Side-chain replacements in a minibinder against RecX

The binder covers a largely helical surface of the regulatory protein RecX from Candidatus Egerieicola, where arginines and lysines lie among exposed hydrophobic side chains. All structures and binding outcomes here are computed predictions, and none has been measured in an assay.

Target sequence: MKIQQIREKDKGFYLIALDEGKDLILHGEIVARHHLKEGQEIDPQELERCKNDALRRKARERAYYLLEYRDHSEGELYQKLRRHYPDQIAAEAVAKCKEYGLLDDAAYAKKLAEYYLNRKLFSFRRALMEMGKKGLDRQLAKESLEAVQADPAEQLEKIIQKKYAKKLAQGKEGRQKVFAALARLGFDYQDIKTALSEYNWEENEEE

Starting binder sequence: MTKEEREVLAEEILKGVEILVEEGGTEEDLKNAYKLDVFEYPEYEKELKELYEEALEIFRKMEAEK

Predicted structure:
């Protein structure tokens, strides 16, 4: 298999025309690394190494793009890369991002724990599940949530005052809807019952 | 899971069923509680499934008597 032509197609990317098979588009860094030249004989194994290096570069660039947009856990980034790249290549890209300080699961977990407990006002259990969906290690997530030291009673009071005062004024039906909404946030039912006991809205309970 | 641990968990789940009936909750609330517990304690998924199936039966009986 012979390289018939190497020409720049886009900024920094080169078309590698072969006498048989499909042409390649490679970044100039890969062309240089593999010493590719017009007229060169290239065997299938060397061609495969070039293709794999191109995949490694693409995976790293995708990883950098995703991280520039927002923070990710190692697990979340890995899963996103695995949609398009083989296991080894995705794992190498994640490891490289970690080496460069672009991934920090401890810092990300701390940020998410504060966000979920104090801004979203999720219960501990709901926040733990959401952090698991973000690809964080369960023990790290638990430790990060514990460090926030959120008080469920205070969280419930804030939610009720911000969102549900009007609905609680609707009587028994309103109370039942608020209970269900708070239960969906994963709060302990006794804590919810206690929080709702502070409100006098019982005019329509007797049917 | 030890017998003692299962008994403590069963008591907690039953207390939750009683509150759910009192507060006008639904079977979907029990499904959500099950999912959260399994996520927190995946090693006990089988035991939690059994306990929540029992809890659902108790919930239905209590709702029928209400």
């Amino acid at each position: 298999m012979k390289i018939q032509q190497i020409r720049e197609k886009d900024k920094g990317f080169y078309l590698i025309a072969l006498d048989e098979g499909k042409d390649l588009i490679l970044h100039g860094e890969i062309v240089a690394r593999h010493h590719l030249k017009e007229g060169q004989e290239i065997d299938p194994q060397e061609l495969e190494r070039c293709k794999n290096d191109a995949l490694r570069r693409k995976a790293r660039e995708r990883a950098y793009y995703l991280l520039e947009y927002r923070d990710h856990s190692e697990g979340e980034l890995y899963q996103k890369l695995r949609r398009h790249y083989p296991d080894q290549i995705a794992a190498e890209a994640v490891a490289k991002c970690k080496e460069y300080g672009l991934l920090d699961d401890a810092a990300y977990a701390k940020k998410l724990a504060e966000y979920y407990l104090n801004r979203k006002l999720f219960s501990f259990r709901r926040a733990l599940m959401e952090m698991g969906k973000k690809g964080l290690d369960r023990q790290l997530a638990k430790e990060s949530l514990e460090a926030v030291q959120a008080d469920p009673a205070e969280q419930l009071e804030k939610i009720i005052q911000k969102k549900y005062a009007k609905k609680l004024a609707q009587g028994k039906e309103g109370r039942q809807k608020v209970f269900a909404a708070l239960a969906r946030l994963g709060f302990d039912y006794q804590d919810i019952k206690t929080a709702l006991s502070e409100y006098n809205w019982e005019e329509n309970e007797e049917e | 899971m030890t017998k003692e641990e299962r008994e403590v968990l069963a008591e907690e789940i039953l207390k939750g069923v009683e509150i759910l009936v009192e507060e006008g909750g639904t079977e979907e609330d029990l499904k959500n509680a099950y999912k959260l517990d399994v996520f927190e304690y995946p090693e006990y998924e089988k035991e939690l499934k059994e306990l929540y199936e029992e809890a659902l039966e108790i919930f239905r009986k209590m709702e029928a008597e209400k």

The binder has 66 residues, so every residue numbered above 100 belongs to the target. Its first helix faces Phe179 and Tyr189, and its second runs past Arg125, Leu128 and Met129. Each variant is made from and compared with the parent, the best design at that point.

Incorporating Glu23 to Arg is predicted to reduce affinity sharply. In the first helix, Glu23 forms a salt bridge with Arg175 and rests against Phe179. The variant has no reliable bound position, plausibly because it brings a positive charge close to Arg175 and Lys193.

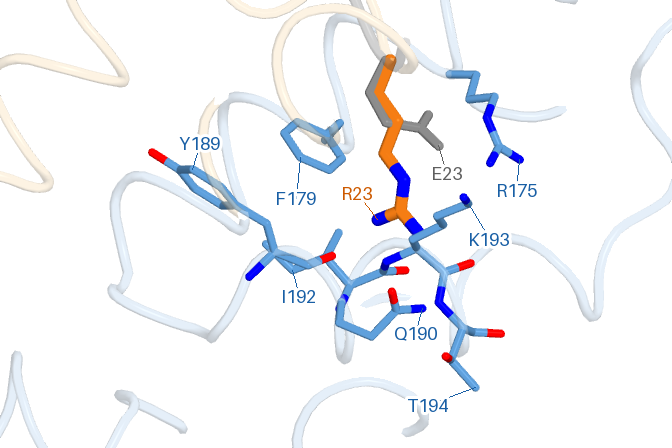
Glu23 to Arg, laid onto the parent's pose near Arg175, Phe179 and Lys193, with the old side chain gray, the new one orange and target residues blue. In every panel, a dashed line is a polar contact in that particular model; the text counts only contacts that most of the models share.

With Glu22 to Ser and Glu40 to Leu together, the modelled complex binds far less tightly than the parent. Glu22 normally pairs with Lys193, and Glu40 lies against Leu128. Serine cannot keep the charge pair, but the variant's placement is uncertain and neither replacement can be blamed alone.

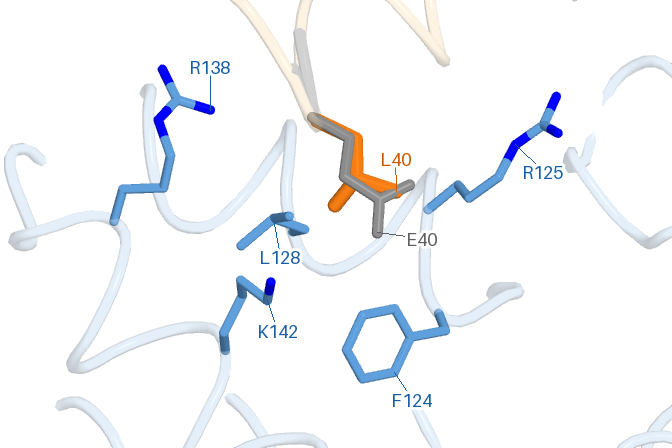
Glu40 to Leu, with the target's Arg125, Leu128, Arg138 and Lys142.

The Glu12 to Lys variant outperforms the parent in predicted binding. Glu12, in the first helix, has no persistent target contact, whereas lysine forms a salt bridge with Asp188. Exchanging a like charge for a complementary one probably explains the gain. This variant becomes the parent.

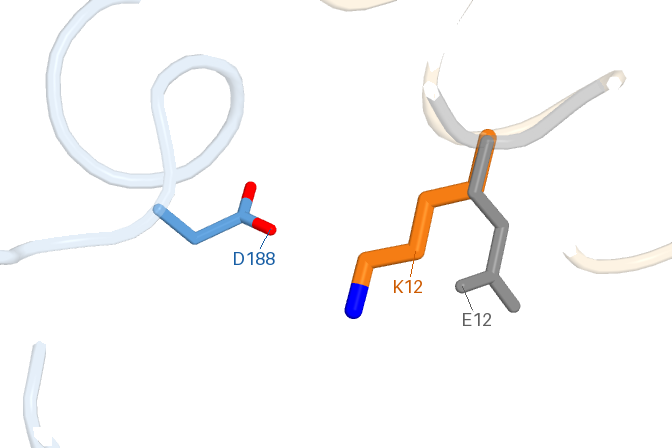
Glu12 to Lys, with the target's Asp188.

Applied to this binder, Leu30 to Ile is predicted to be roughly neutral. Both side chains only graze Tyr189 from the second helix, so the change in branching appears to matter little. The parent keeps Leu30.

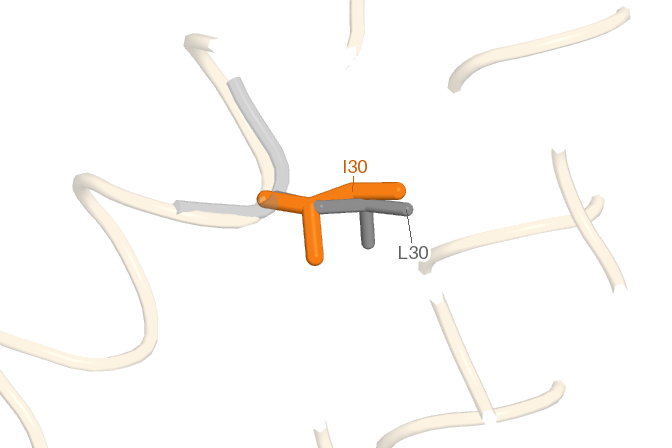
Leu30 to Ile, with no target residue close enough to be drawn.

For Leu20 to Phe, the model indicates severely impaired binding. Leu20 sits against Tyr189 from the first helix. Phenylalanine also reaches Phe179, and the binder's Leu36 picks up Arg126, but the backbone hydrogen bond between the binder's Asp29 and Tyr189 disappears. The larger ring may disturb the fit despite the added contacts.

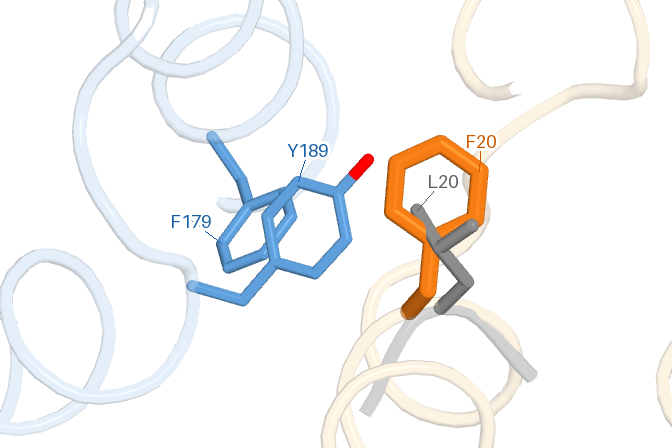
Leu20 to Phe, with the target's Phe179 and Tyr189.

Combining Glu22 to Arg with Phe39 to Gln gives a large predicted loss. The first puts a like charge opposite Lys193, and the second removes the ring that covers Leu128, Met129 and Gly132. Either could account for the lack of a dependable complex.

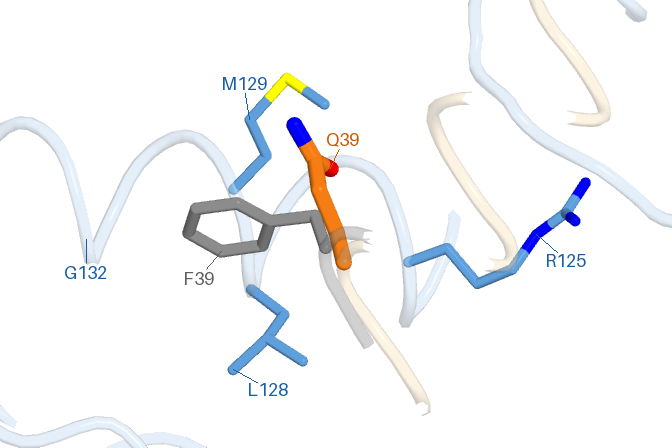
Phe39 to Gln, laid onto the parent's pose near Arg125, Leu128, Met129 and Gly132.

Incorporating Glu23 to Asp is expected to lower affinity greatly. The model cannot place this variant with confidence, so negative charge alone is evidently insufficient here. Aspartate is one methylene shorter and may fall short of glutamate's contacts with Arg175 and Phe179.

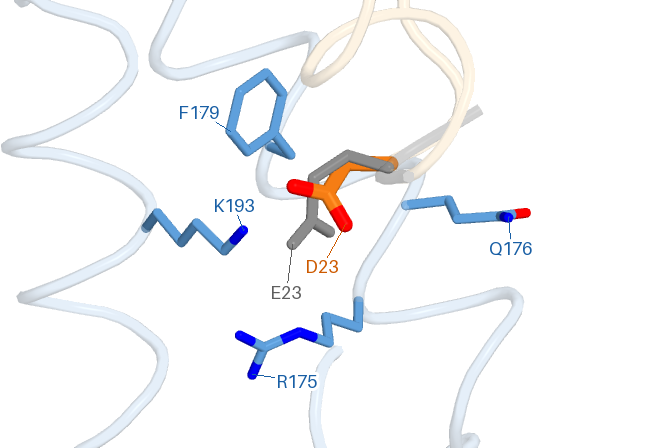
Glu23 to Asp, with the target's Arg175, Gln176, Phe179 and Lys193.

The Phe39 to Leu variant forms a much weaker predicted complex than the parent. Leucine keeps Met129 and gains a backbone hydrogen bond with Arg138, but gives up Leu128 and Gly132. Elsewhere on the binder, Leu36 trades Met129 for Gly186, Glu40 leaves Leu128, and Lys12 loses Asp188 and approaches the like-charged Arg125. These shifts suggest that the broad ring helps seat the whole binder.

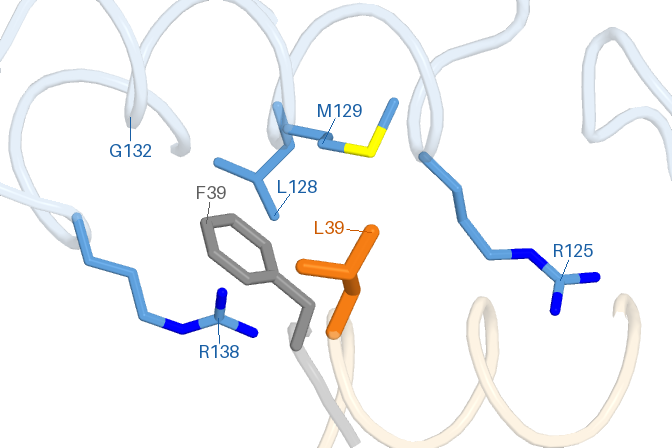
Phe39 to Leu, with the target's Leu128, Met129, Gly132 and Arg138.

Glu23 to Arg, now on the parent carrying Lys12, underperforms that parent by a wide margin in predicted binding. Again no trustworthy complex emerges. The added salt bridge at Asp188 apparently cannot offset a like charge facing Arg175.

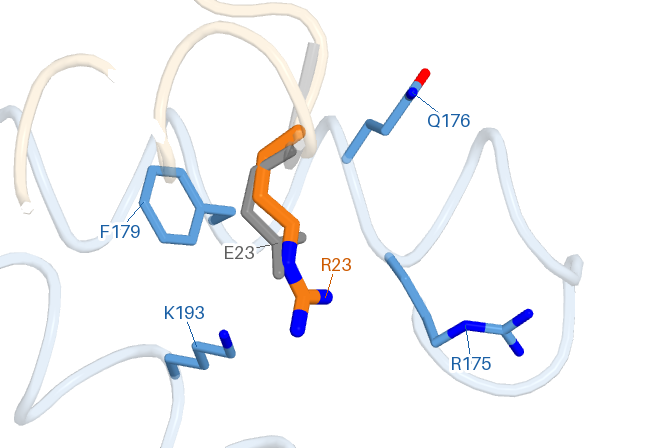
Glu23 to Arg, with the target's Arg175, Gln176, Phe179 and Lys193.

Leu36 to Ala is predicted to be highly detrimental to binding. Leu36 extends from the second helix onto Arg125 and Met129. A lone methyl group probably leaves that surface uncovered, and the variant finds no convincing position on the target.

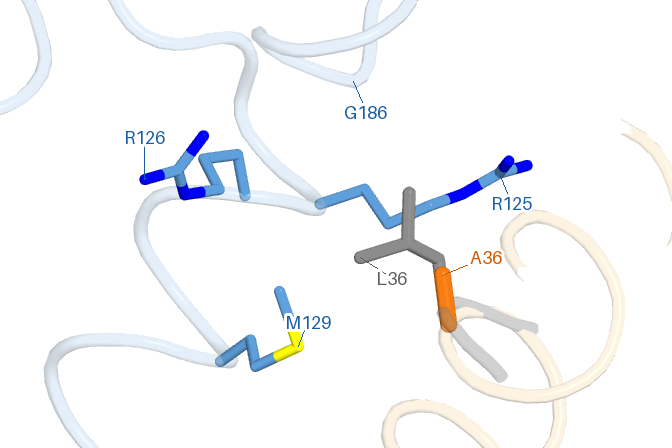
Leu36 to Ala, with the target's Arg125, Arg126, Met129 and Gly186.

For Leu20 to Gln, the model gives greatly impaired binding. The leucine contact with Tyr189 gives way to an uncertain binding arrangement. Glutamine is of similar size, but its polar amide is likely costly to bury against an aromatic surface.

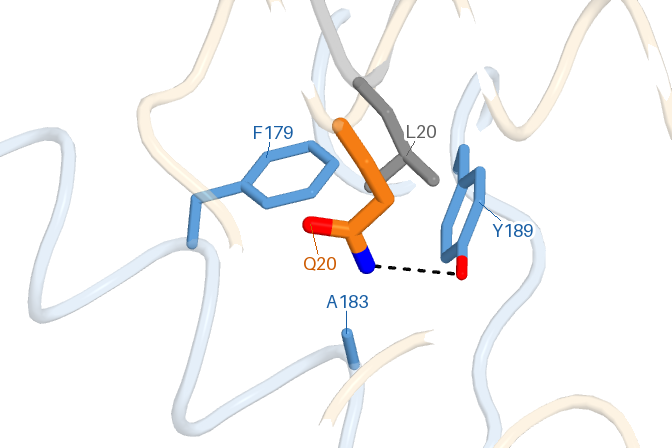
Leu20 to Gln, with the target's Phe179, Ala183 and Tyr189.

Leu20 to Val yields a predicted loss, though a milder one than the other replacements at this site. Valine touches Phe179 as well as Tyr189, and the binder's Ala33 now meets Tyr189. These contacts do not explain the decline, although valine's shorter shape and lower helix propensity may contribute.

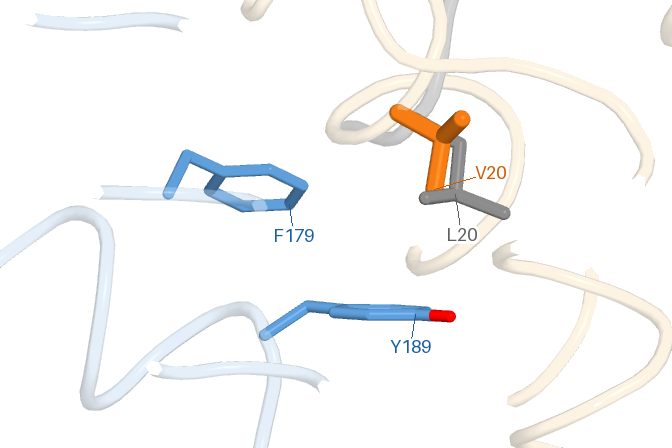
Leu20 to Val, with the target's Phe179 and Tyr189.

Incorporating Lys35 to Trp is predicted to cut affinity steeply. Lys35 only brushes Met129 from the second helix, and the tryptophan variant has no well-defined bound position. So slight an original contact leaves the cause unclear.

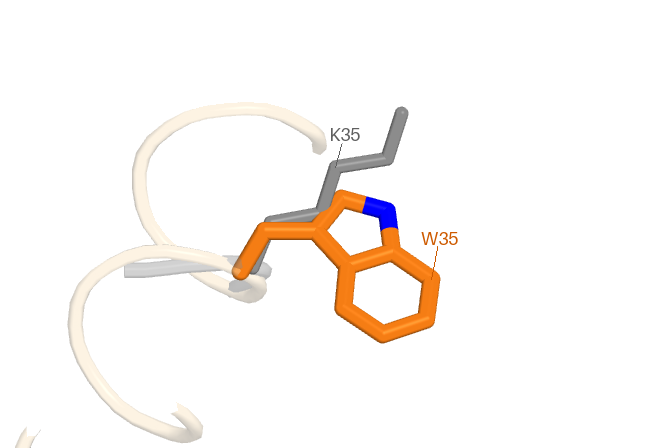
Lys35 to Trp, with no target residue close enough to be drawn.

With Glu23 to Phe and Glu40 to Ala, the modelled complex binds more tightly than the parent. Phe23 gives up the salt bridge but lies against Arg175, Phe179, Lys193 and Leu196. A ring can suit such a site because arginine and lysine have nonpolar stems. Ala40 loses glutamate's contact with Leu128 and keeps its backbone hydrogen bond with Lys142. The individual contributions are unresolved, and both replacements pass into the new parent.

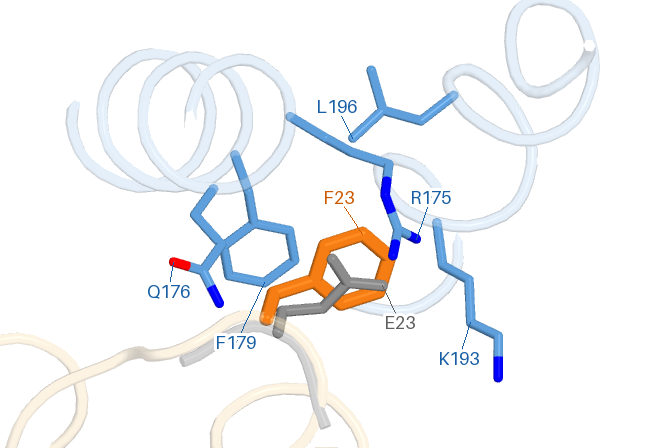
Glu23 to Phe, with the target's Arg175, Phe179, Lys193 and Leu196.

The variant carrying Lys12 to Phe and Phe23 to Glu falls far below the parent in predicted binding. Lys12 only skims Asp188 in this parent, and Phe12 presses against that residue without a complementary charge. Glu23 recovers the Arg175 salt bridge and retains Phe179, but loses Lys193 and Leu196. The result is consistent with a preference for Phe23, without isolating it.

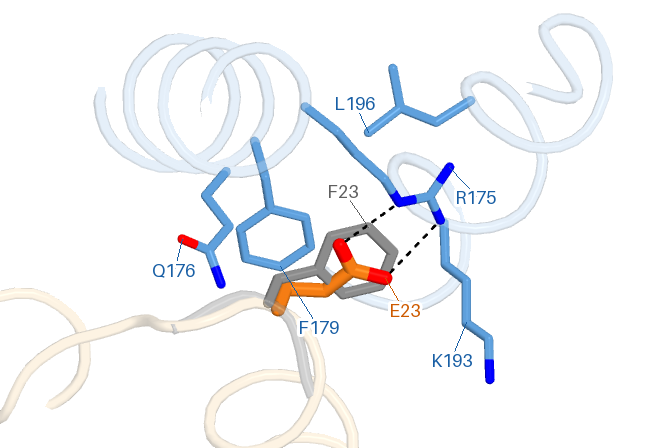
Phe23 to Glu, with the target's Arg175, Phe179, Lys193 and Leu196.

Applied to this binder, Asn32 to Tyr is predicted to be beneficial. Asn32, in the second helix, makes no lasting target contact. Tyrosine lies against Arg184 and hydrogen bonds to its backbone, while the binder's Lys35 settles onto Met129 and Leu36 adds Gly186. A longer side chain with both a ring and a hydroxyl seems to bridge a gap that asparagine cannot. This replacement is kept.

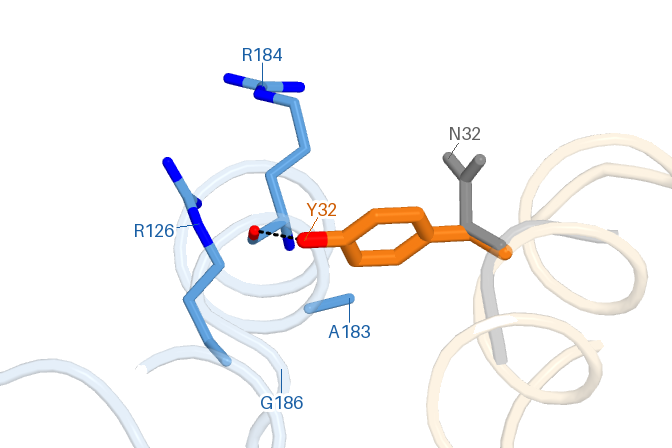
Asn32 to Tyr, with the target's Arg126, Ala183, Arg184 and Gly186.

This last variant is the best overall, combining Glu12 to Lys, Glu23 to Phe, Asn32 to Tyr and Glu40 to Ala. Its predicted binding is far better than that of the starting design, and its interface is modelled with confidence.

Final binder sequence: MTKEEREVLAEKILKGVEILVEFGGTEEDLKYAYKLDVFAYPEYEKELKELYEEALEIFRKMEAEK

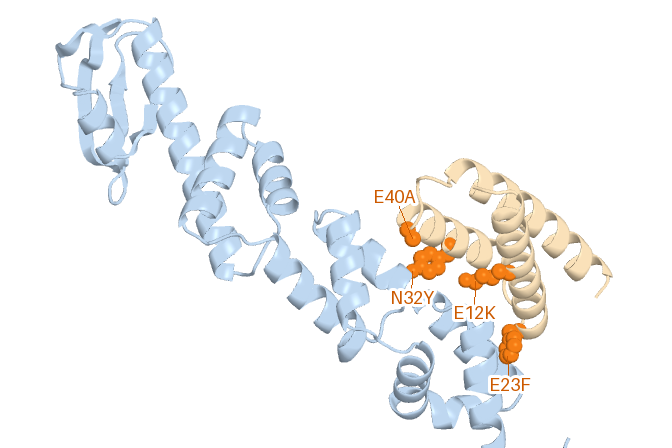
The final complex, with the target pale blue, the binder pale orange and side chains that differ from the start as orange spheres.

The predictions favor a binder that covers two hydrophobic patches with closely fitting side chains. Around the target's Phe179 and Tyr189, these are Ile19, Leu20 and Phe23, the last gained together with Ala40. Along Arg125, Leu128, Met129 and Gly132, they are the full-length Leu36 and the aromatic Phe39. The predictions also favor a positive charge at binder position 12, opposite Asp188, and tyrosine at 32, against Arg184. The binder's Glu22 and Asp37 pair with Lys193 and Arg125, and Asp29 hydrogen bonds with Tyr189, though none is tested alone. Replacements to avoid are arginine or aspartate at 23, larger, smaller or polar substitutes for Leu20, tryptophan at 35, and smaller side chains at 36 or 39.